Biochemist: The target is an archaeal PepSY domain-containing protein, or possibly one domain of it: MHTKIREDYEKLIKSGEFNKEGYLCGFFLMSEVDKLENTDWQIDFYDEKKDTITSYVVGEKIEVSENSKIFKEEGKTIEELKLEKLKVDIKDALRKCEIILKQHEEKETQVIIILQNDKGIKWNISYVTQKFNLINIKIDAETGELVNQNIISMLSWGKIDDGKD

The starting design is a 68-residue minibinder: MRSLREALEALARNPGDPEAKRELREYARRGYYVLVKSEDPEAGHAVARRLEEFAAEAGIPLRFEVER

Here is the predicted structure of the unmutated complex.
């Protein structure tokens, strides 16, 4: 997968679908845990002038979409991701996550993998469990050190009273 | 009627579950909506989008919002 990230990046930047605007800001992947090897990466580019993110899903065909930066925390900039700083392969990051997961009683069903520059290059890996808990693990992608881990109940609910009781 | 969480879990295990669908439609009719909490906004939106797609495929008009 580390080699695939670089291969997919190269495939994208040489393609006619790549609009050549903005800078690389992230990689994103979401899949069932047993389908991870067959899931395409999404590669994100941030255009400062438009304040938009263009996302490319790199599969047999390259699919393109453009969104405003609705996922950014207020007051934070979207930082450039420099692939030359990536020293820790995703397989090694996932192996570390596997050890951490064994300490929980819950069965993971989905995984979300994000590579981004958030005060340095990070693997941000989240597992969704059968009980809709989210186990989040952040690993420094230069050093391999565990940055943090967290488990939360990811679902709660509200109610809108529209008078139709 | 099962809780909203239990009904969602049941539908996730069996997308054709007619009782889970009926229960979730009733929650939606009563004005309930689901909040997806995550410390990572991108992960939160990915989960919410998948849940919205899942509900739409099942014909359930339940809304999903991301909480930061």
């Amino acid at each position: 997968m580390h080699t695939k990230i670089r291969e997919d990046y190269e495939k994208l930047i040489k393609s006619g679908e790549f609009n050549k605007e903005g800078y690389l800001c992230g990689f994103f992947l979401m899949s069932e845990v047993d389908k991870l090897e067959n899931t395409d990466w999404q590669i994100d580019f941030y255009d400062e002038k438009k304040d938009t993110i263009t996302s490319y899903v790199v599969g047999e065909k390259i699919e393109v979409s453009e969104n405003s930066k609705i996922f950014k925390e207020e007051g934070k900039t979207i930082e450039e991701l420099k692939l030359e700083k990536l020293k820790v392969d995703i397989k090694d990051a996932l192996r570390k996550c596997e050890i951490i997961l064994k300490q929980h009683e819950e069965k993971e069903t989905q995984v979300i993998i994000i590579l981004q520059n958030d005060k340095g290059i990070k693997w941000n890996i989240s597992y969704v469990t059968q009980k809709f808990n989210l186990i989040n693990i952040k690993i420094d992608a230069e050093t391999g050190e565990l940055v943090n881990q967290n488990i939360i109940s990811m679902l709660s609910w509200g109610k809108i009273d529209d008078g139709k009781d | 009627m099962r809780s909203l969480r239990e009904a969602l879990e049941a539908l996730a295990r069996n997308p054709g579950d007619p009782e889970a669908k009926r229960e979730l439609r009733e929650y939606a009719r009563r004005g309930y909506y689901v909040l997806v909490k995550s410390e990572d906004p991108e992960a939160g939106h990915a989960v919410a989008r998948r849940l919205e797609e899942f509900a739409a495929e099942a014909g359930i008009p339940l809304r999903f919002e991301v909480e930061r």

Where do they meet?

Structural biologist: Mostly on the target's strands. Binder strand 1 and its flanking loops pair with the backbone of target residues 154 to 160. Binder helix 3 lies across target Phe28, Met30, Phe71, Ile112 and Ile114, while helix 1 meets target Phe132 and Trp157. All structures and binding effects here are computed predictions, not measurements. Each variant is compared with the template, the best design so far.

Biochemist: Does Glu42Gln compromise recognition of the target?

Structural biologist: No, predicted recognition improves greatly, and this becomes the template. In helix 3, Glu42 rests on target Phe28 and Ile114 but sits near the like charge of target Asp44. Glutamine keeps that packing, adds target Phe71 and hydrogen-bonds to Asp44. A neutral amide probably relieves the repulsion while preserving the shape.

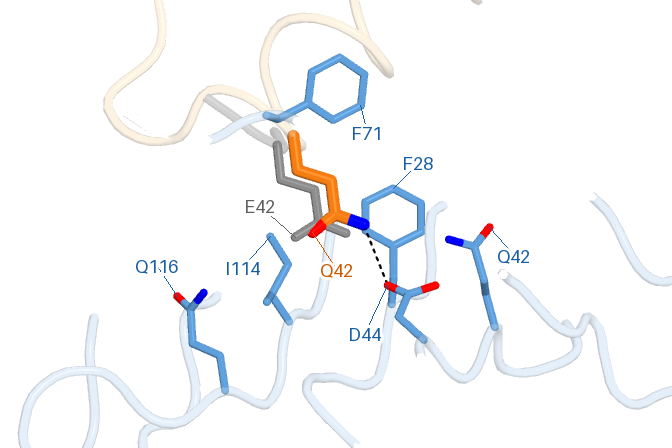
Glu42Gln near target Phe28, Asp44, Phe71 and Ile114, with the old side chain gray, the new one orange and target residues blue. In every panel, a dashed line is a polar contact in that particular model; the text goes by what most predictions agree on, which may be fewer bonds.

Biochemist: Does the Tyr33Asn variant outperform the template?

Structural biologist: No, it is predicted to underperform badly, with no reliable pose. In strand 1, Tyr33 pairs with the backbone of target Gly158 and covers Gly158, Lys159 and Ile160. Asparagine offers less surface and favors strands less, which may undermine the pairing.

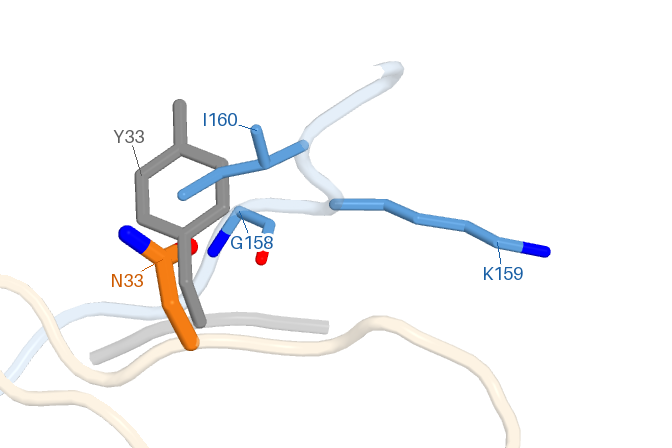
Tyr33Asn beside target Gly158, Lys159 and Ile160.

Biochemist: How does Leu35Ile alter recognition?

Structural biologist: Predicted recognition is essentially unchanged, so leucine stays. Both residues make strand 1's backbone hydrogen bond to target Ser156. Isoleucine adds contact with target Trp157, while binder Glu39 and Gln42 each lose an interaction. Either hydrophobic shape seems acceptable.

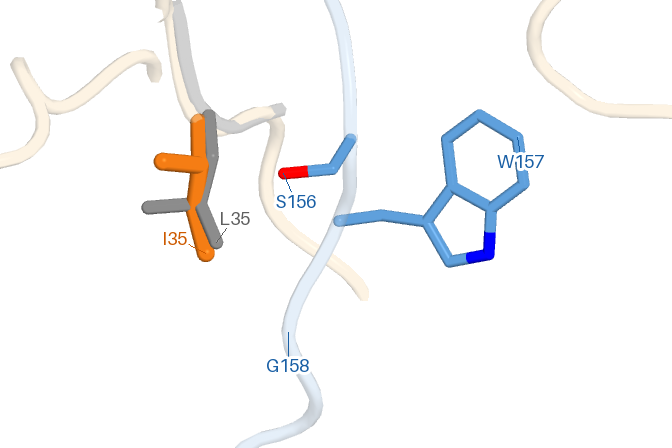
Leu35Ile beside target Ser156, Trp157 and Gly158.

Biochemist: Does Ala43Leu improve affinity?

Structural biologist: No, predicted affinity drops. In helix 3, alanine touches target Ile112, and leucine also reaches target Ser126. Binder Arg50 gains a salt bridge to target Glu32, but Glu39's packing on target Asn150 and Gln42's bond to target Asp44 disappear. Leucine may be too long to seat comfortably.

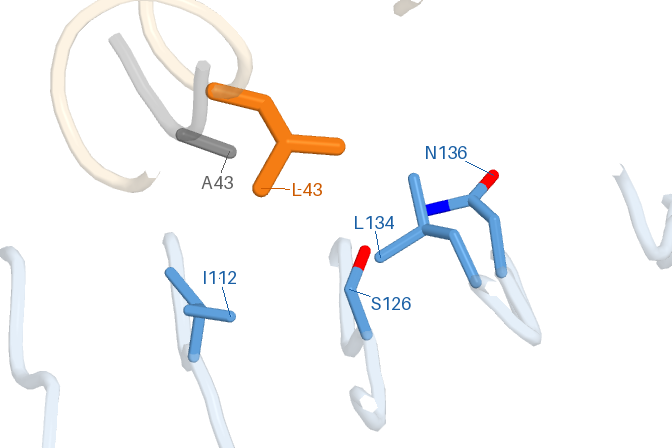
Ala43Leu near target Ile112, Ser126 and Leu134.

Biochemist: Will the target be bound less tightly after Gln42Tyr?

Structural biologist: Yes, less tightly in the prediction. Tyrosine keeps target Phe28 and Ile114 but loses Phe71 and the bond to Asp44. Despite the aromatic neighbors, a rigid ring apparently fits less well than a flexible amide.

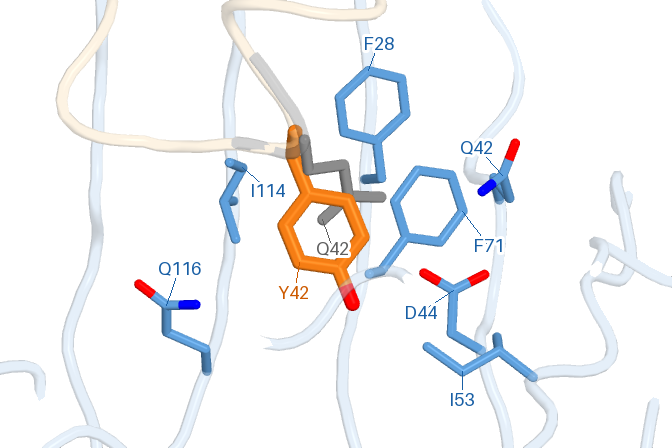
Gln42Tyr among target Phe28, Asp44, Phe71 and Ile114.

Biochemist: Quick check on Asp40Gln: gain, loss or wash?

Structural biologist: A predicted loss. Asp40, in the loop before helix 3, only grazes target Ile114, Gln116 and Asn124. Glutamine settles against Ile114, but binder residues 39, 41 and 42 all lose interactions. Aspartate often caps the start of a helix, so its role may be to hold this segment in shape.

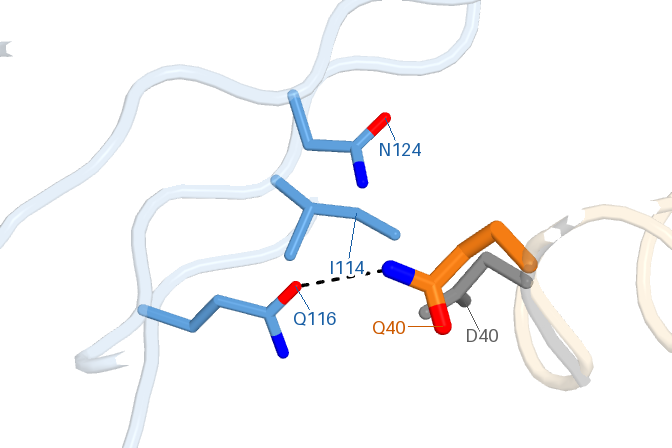
Asp40Gln near target Ile114, Gln116 and Asn124.

Biochemist: Does Arg50Asn compromise recognition?

Structural biologist: No, predicted recognition is about the same, and arginine stays. From helix 3, both residues lie against target Met30 and hydrogen-bond to target Gln110, so the positive charge looks dispensable.

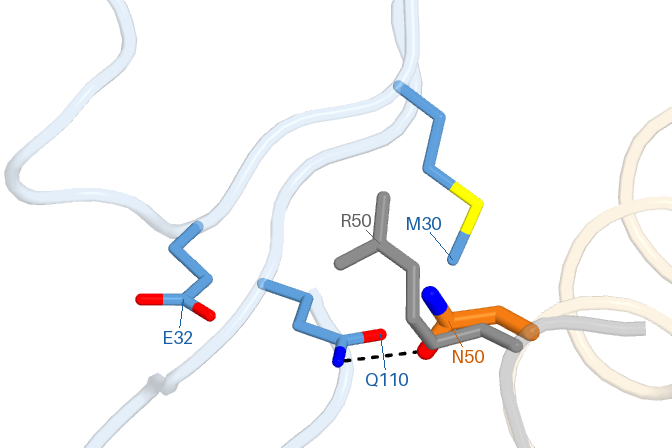
Arg50Asn near target Met30, Glu32 and Gln110.

Biochemist: Does the Glu39Lys variant outperform the template?

Structural biologist: No, it underperforms in the model. The loop glutamate leans on and hydrogen-bonds to target Asn150, whereas lysine merely brushes Asn150 and Ile152. Binder Gln42 also loses its bond to target Asp44, and Ala43 its contact with target Ile112. Reversing the charge may unsettle the adjoining helix.

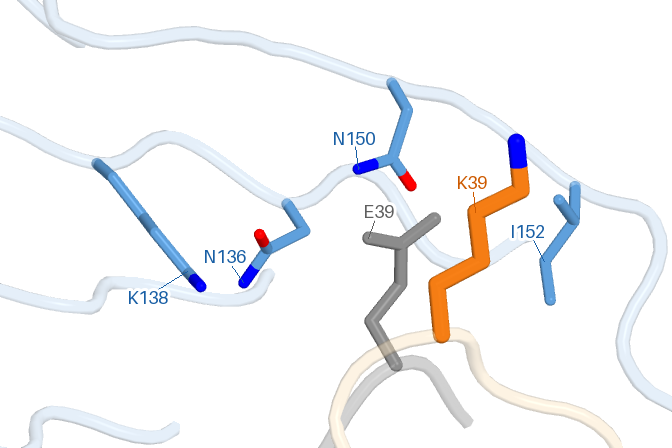
Glu39Lys near target Lys138, Asn150 and Ile152.

Biochemist: How does Gln42Ala alter recognition?

Structural biologist: Predicted recognition worsens sharply. Alanine hardly reaches target Ile114 and gives up Phe28, Phe71 and Asp44. Being uncharged is evidently not enough: the side chain probably has to fill this space too.

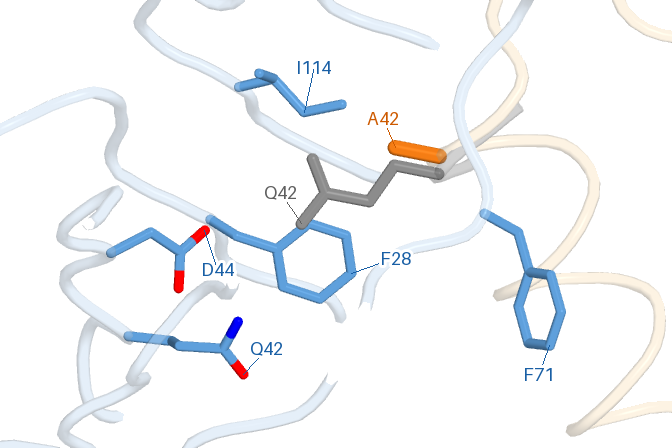
Gln42Ala among target Phe28, Asp44, Phe71 and Ile114.

Biochemist: Can you tell me whether Leu8Trp improves affinity?

Structural biologist: No, computed affinity falls. In helix 1, Leu8 sits against target Phe132. Tryptophan keeps that contact and adds target Trp157, so the contacts don't explain the drop. Its bulk may be awkward here.

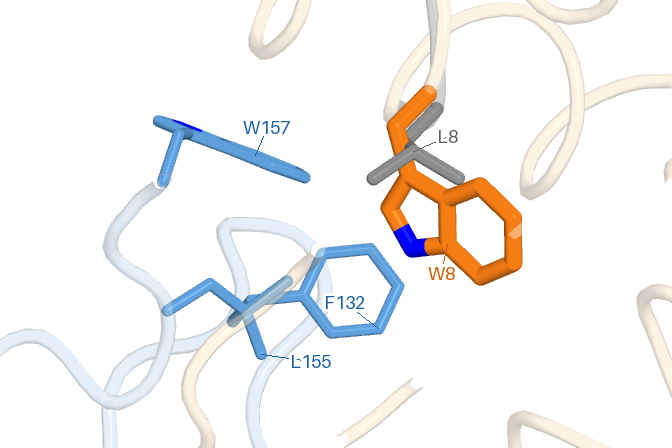
Leu8Trp near target Phe132, Leu155 and Trp157.

Biochemist: Will the target be bound less tightly after Ala43Val?

Structural biologist: No, more tightly by prediction, and this becomes the template. Valine keeps target Ile112 and adds Leu134. Its compact branch seems to fill a hydrophobic space that alanine leaves open and leucine overshoots. Binder Glu39 loses its hold on target Asn150, and Gln42 its bond to target Asp44, so neither interaction looks essential.

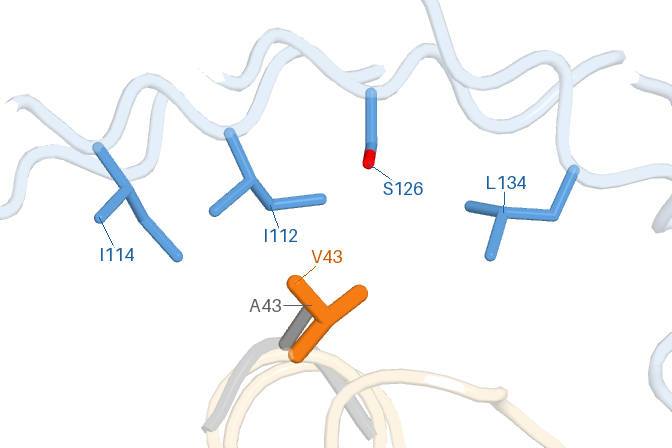
Ala43Val near target Ile112, Ser126 and Leu134.

Biochemist: Leu4Asp: gain, loss or wash?

Structural biologist: A loss, as modelled. Leu4, in helix 1, only skims target Trp157. Aspartate makes fuller contact, and binder Leu62 also reaches that ring. The extra contact doesn't explain the result, but placing a charge against a hydrophobic surface may be costly.

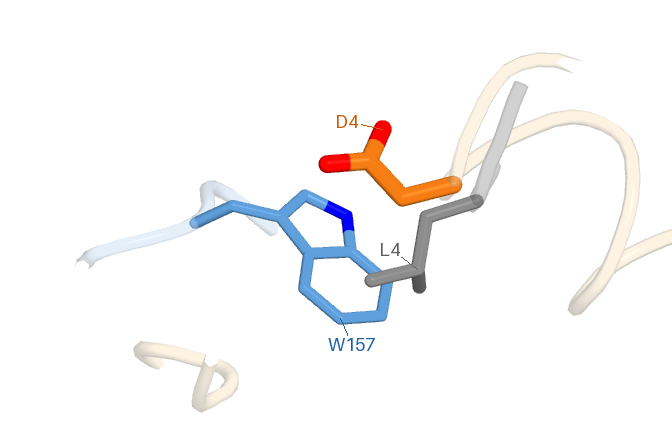
Leu4Asp beside target Trp157.

Biochemist: Does Gly31Ile compromise recognition?

Structural biologist: Yes, predicted recognition suffers severely, and no dependable pose emerges. Gly31, in the loop entering strand 1, makes a backbone hydrogen bond with target Ile160. Glycine can adopt backbone angles that branched isoleucine cannot, and this loop may need them.

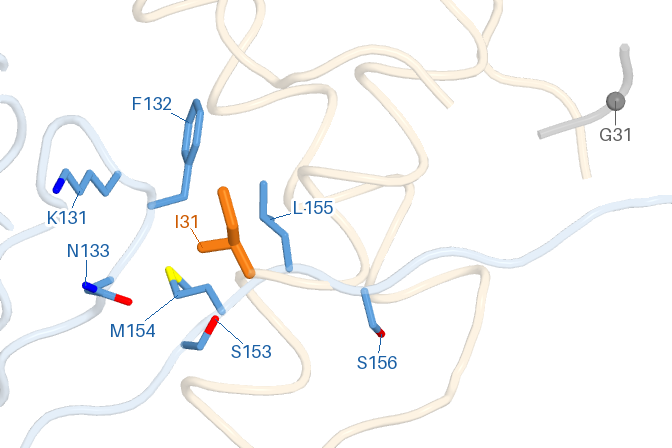
Gly31Ile, with the variant laid onto the template's pose and target Lys131 to Asn133 and Ser153 to Ser156 drawn.

Biochemist: Does the Leu4Ile variant outperform the template?

Structural biologist: No, they are predicted to perform alike, so leucine stays. Isoleucine meets target Trp157 more fully, and binder Pro41 picks up target Glu73, without clear benefit. Taken with aspartate, this suggests that hydrophobic character matters more here than exact shape.

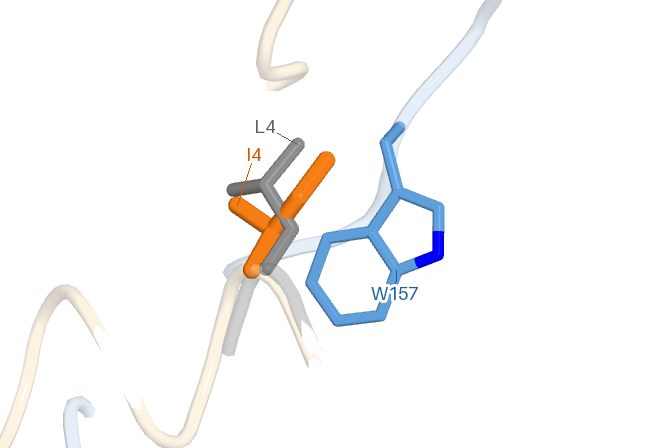
Leu4Ile beside target Trp157.

Biochemist: How does Lys37Trp alter recognition?

Structural biologist: Predicted recognition hardly changes, and lysine stays. This loop residue keeps its backbone hydrogen bond with target Met154, while its packing moves from Met154 to target Ile152. One hydrophobic contact seems simply to replace another.

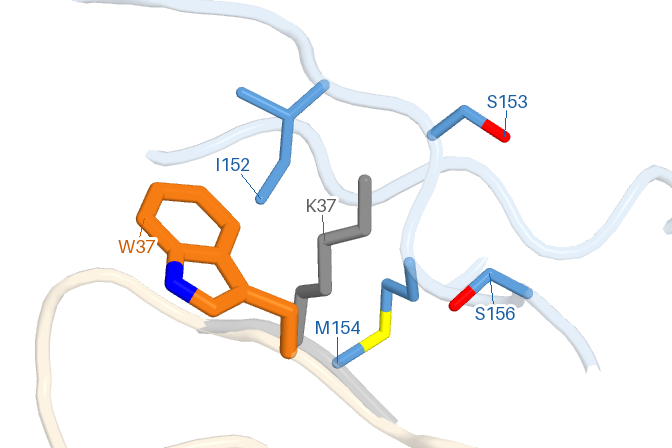
Lys37Trp near target Ile152 and Met154.

Biochemist: Does Leu8Arg improve affinity?

Structural biologist: No, predicted affinity drops steeply. Arginine keeps target Phe132, adds Leu155 and bonds to the backbone of Lys131. Binder Leu24 and Tyr27 gain target Trp157, and Lys37 gains target Ile152. But binder Arg5 loses its hydrogen bonds to target Ser153 and the backbones of Lys131 and Leu155. The new arginine probably displaces it while bringing charge into a hydrophobic patch.

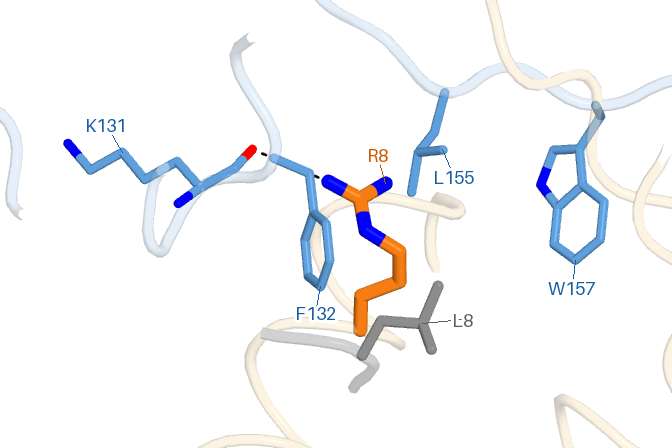
Leu8Arg near target Lys131, Phe132, Leu155 and Trp157.

Biochemist: Will the target be bound less tightly after Pro41Ile?

Structural biologist: No, about equally tightly in the model, so proline stays. At the start of helix 3, proline touches target Phe71, whereas isoleucine finds no lasting partner. Binder Glu39 regains its bond to target Asn150, while Leu8 loses target Phe132 and Glu9 loses target Lys131. The contacts don't clearly explain the tie.

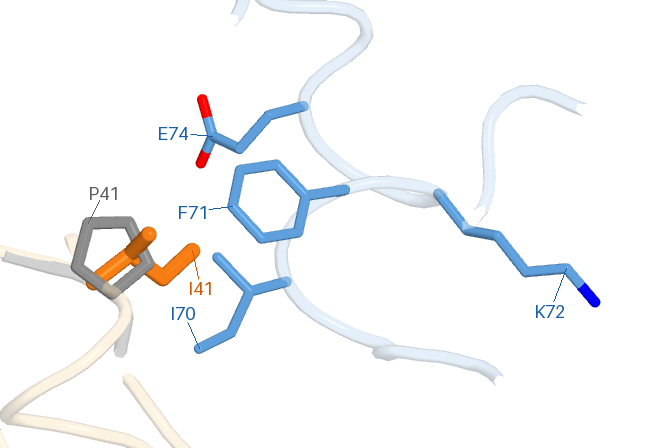
Pro41Ile near target Ile70, Phe71 and Lys72.

Biochemist: Which design is best overall?

Structural biologist: The one carrying Glu42Gln and Ala43Val, which has a confidently modelled interface and is predicted to bind far better than the start: MRSLREALEALARNPGDPEAKRELREYARRGYYVLVKSEDPQVGHAVARRLEEFAAEAGIPLRFEVER

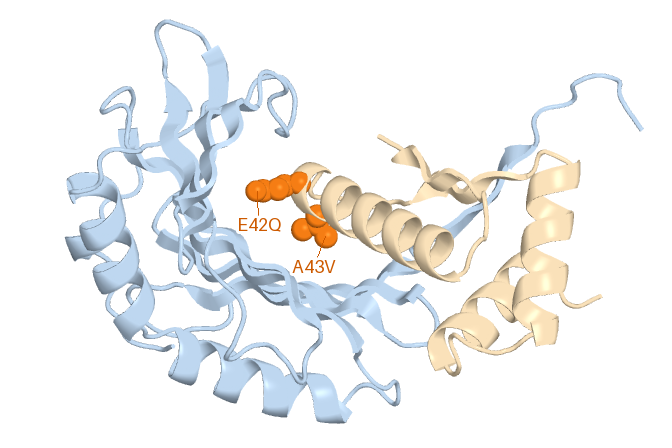
The final complex, with the target pale blue, the binder pale orange and the side chains that differ from the start as orange spheres.

Biochemist: So what does this target want from a binder?

Structural biologist: The predictions favor backbone pairing along target Met154 to Ile160, with glycine at binder position 31 and a broad side chain such as tyrosine at 33. Helix 3 does best with Asp40 before it, a neutral glutamine at 42 against target Phe28 and Phe71, and a compact valine at 43 against target Ile112 and Leu134. In helix 1, they favor an undisturbed Arg5 and medium-sized hydrophobic residues at 4 and 8. Binder positions 35, 37, 41 and 50 each tolerate the one alternative tried.

They disfavor negative charge beside target Asp44 or Trp157, positive charge at binder 8 or 39, too much bulk at 8, 42 or 43, and a small side chain at 33 or 42. Extra contacts alone are a poor guide to predicted affinity.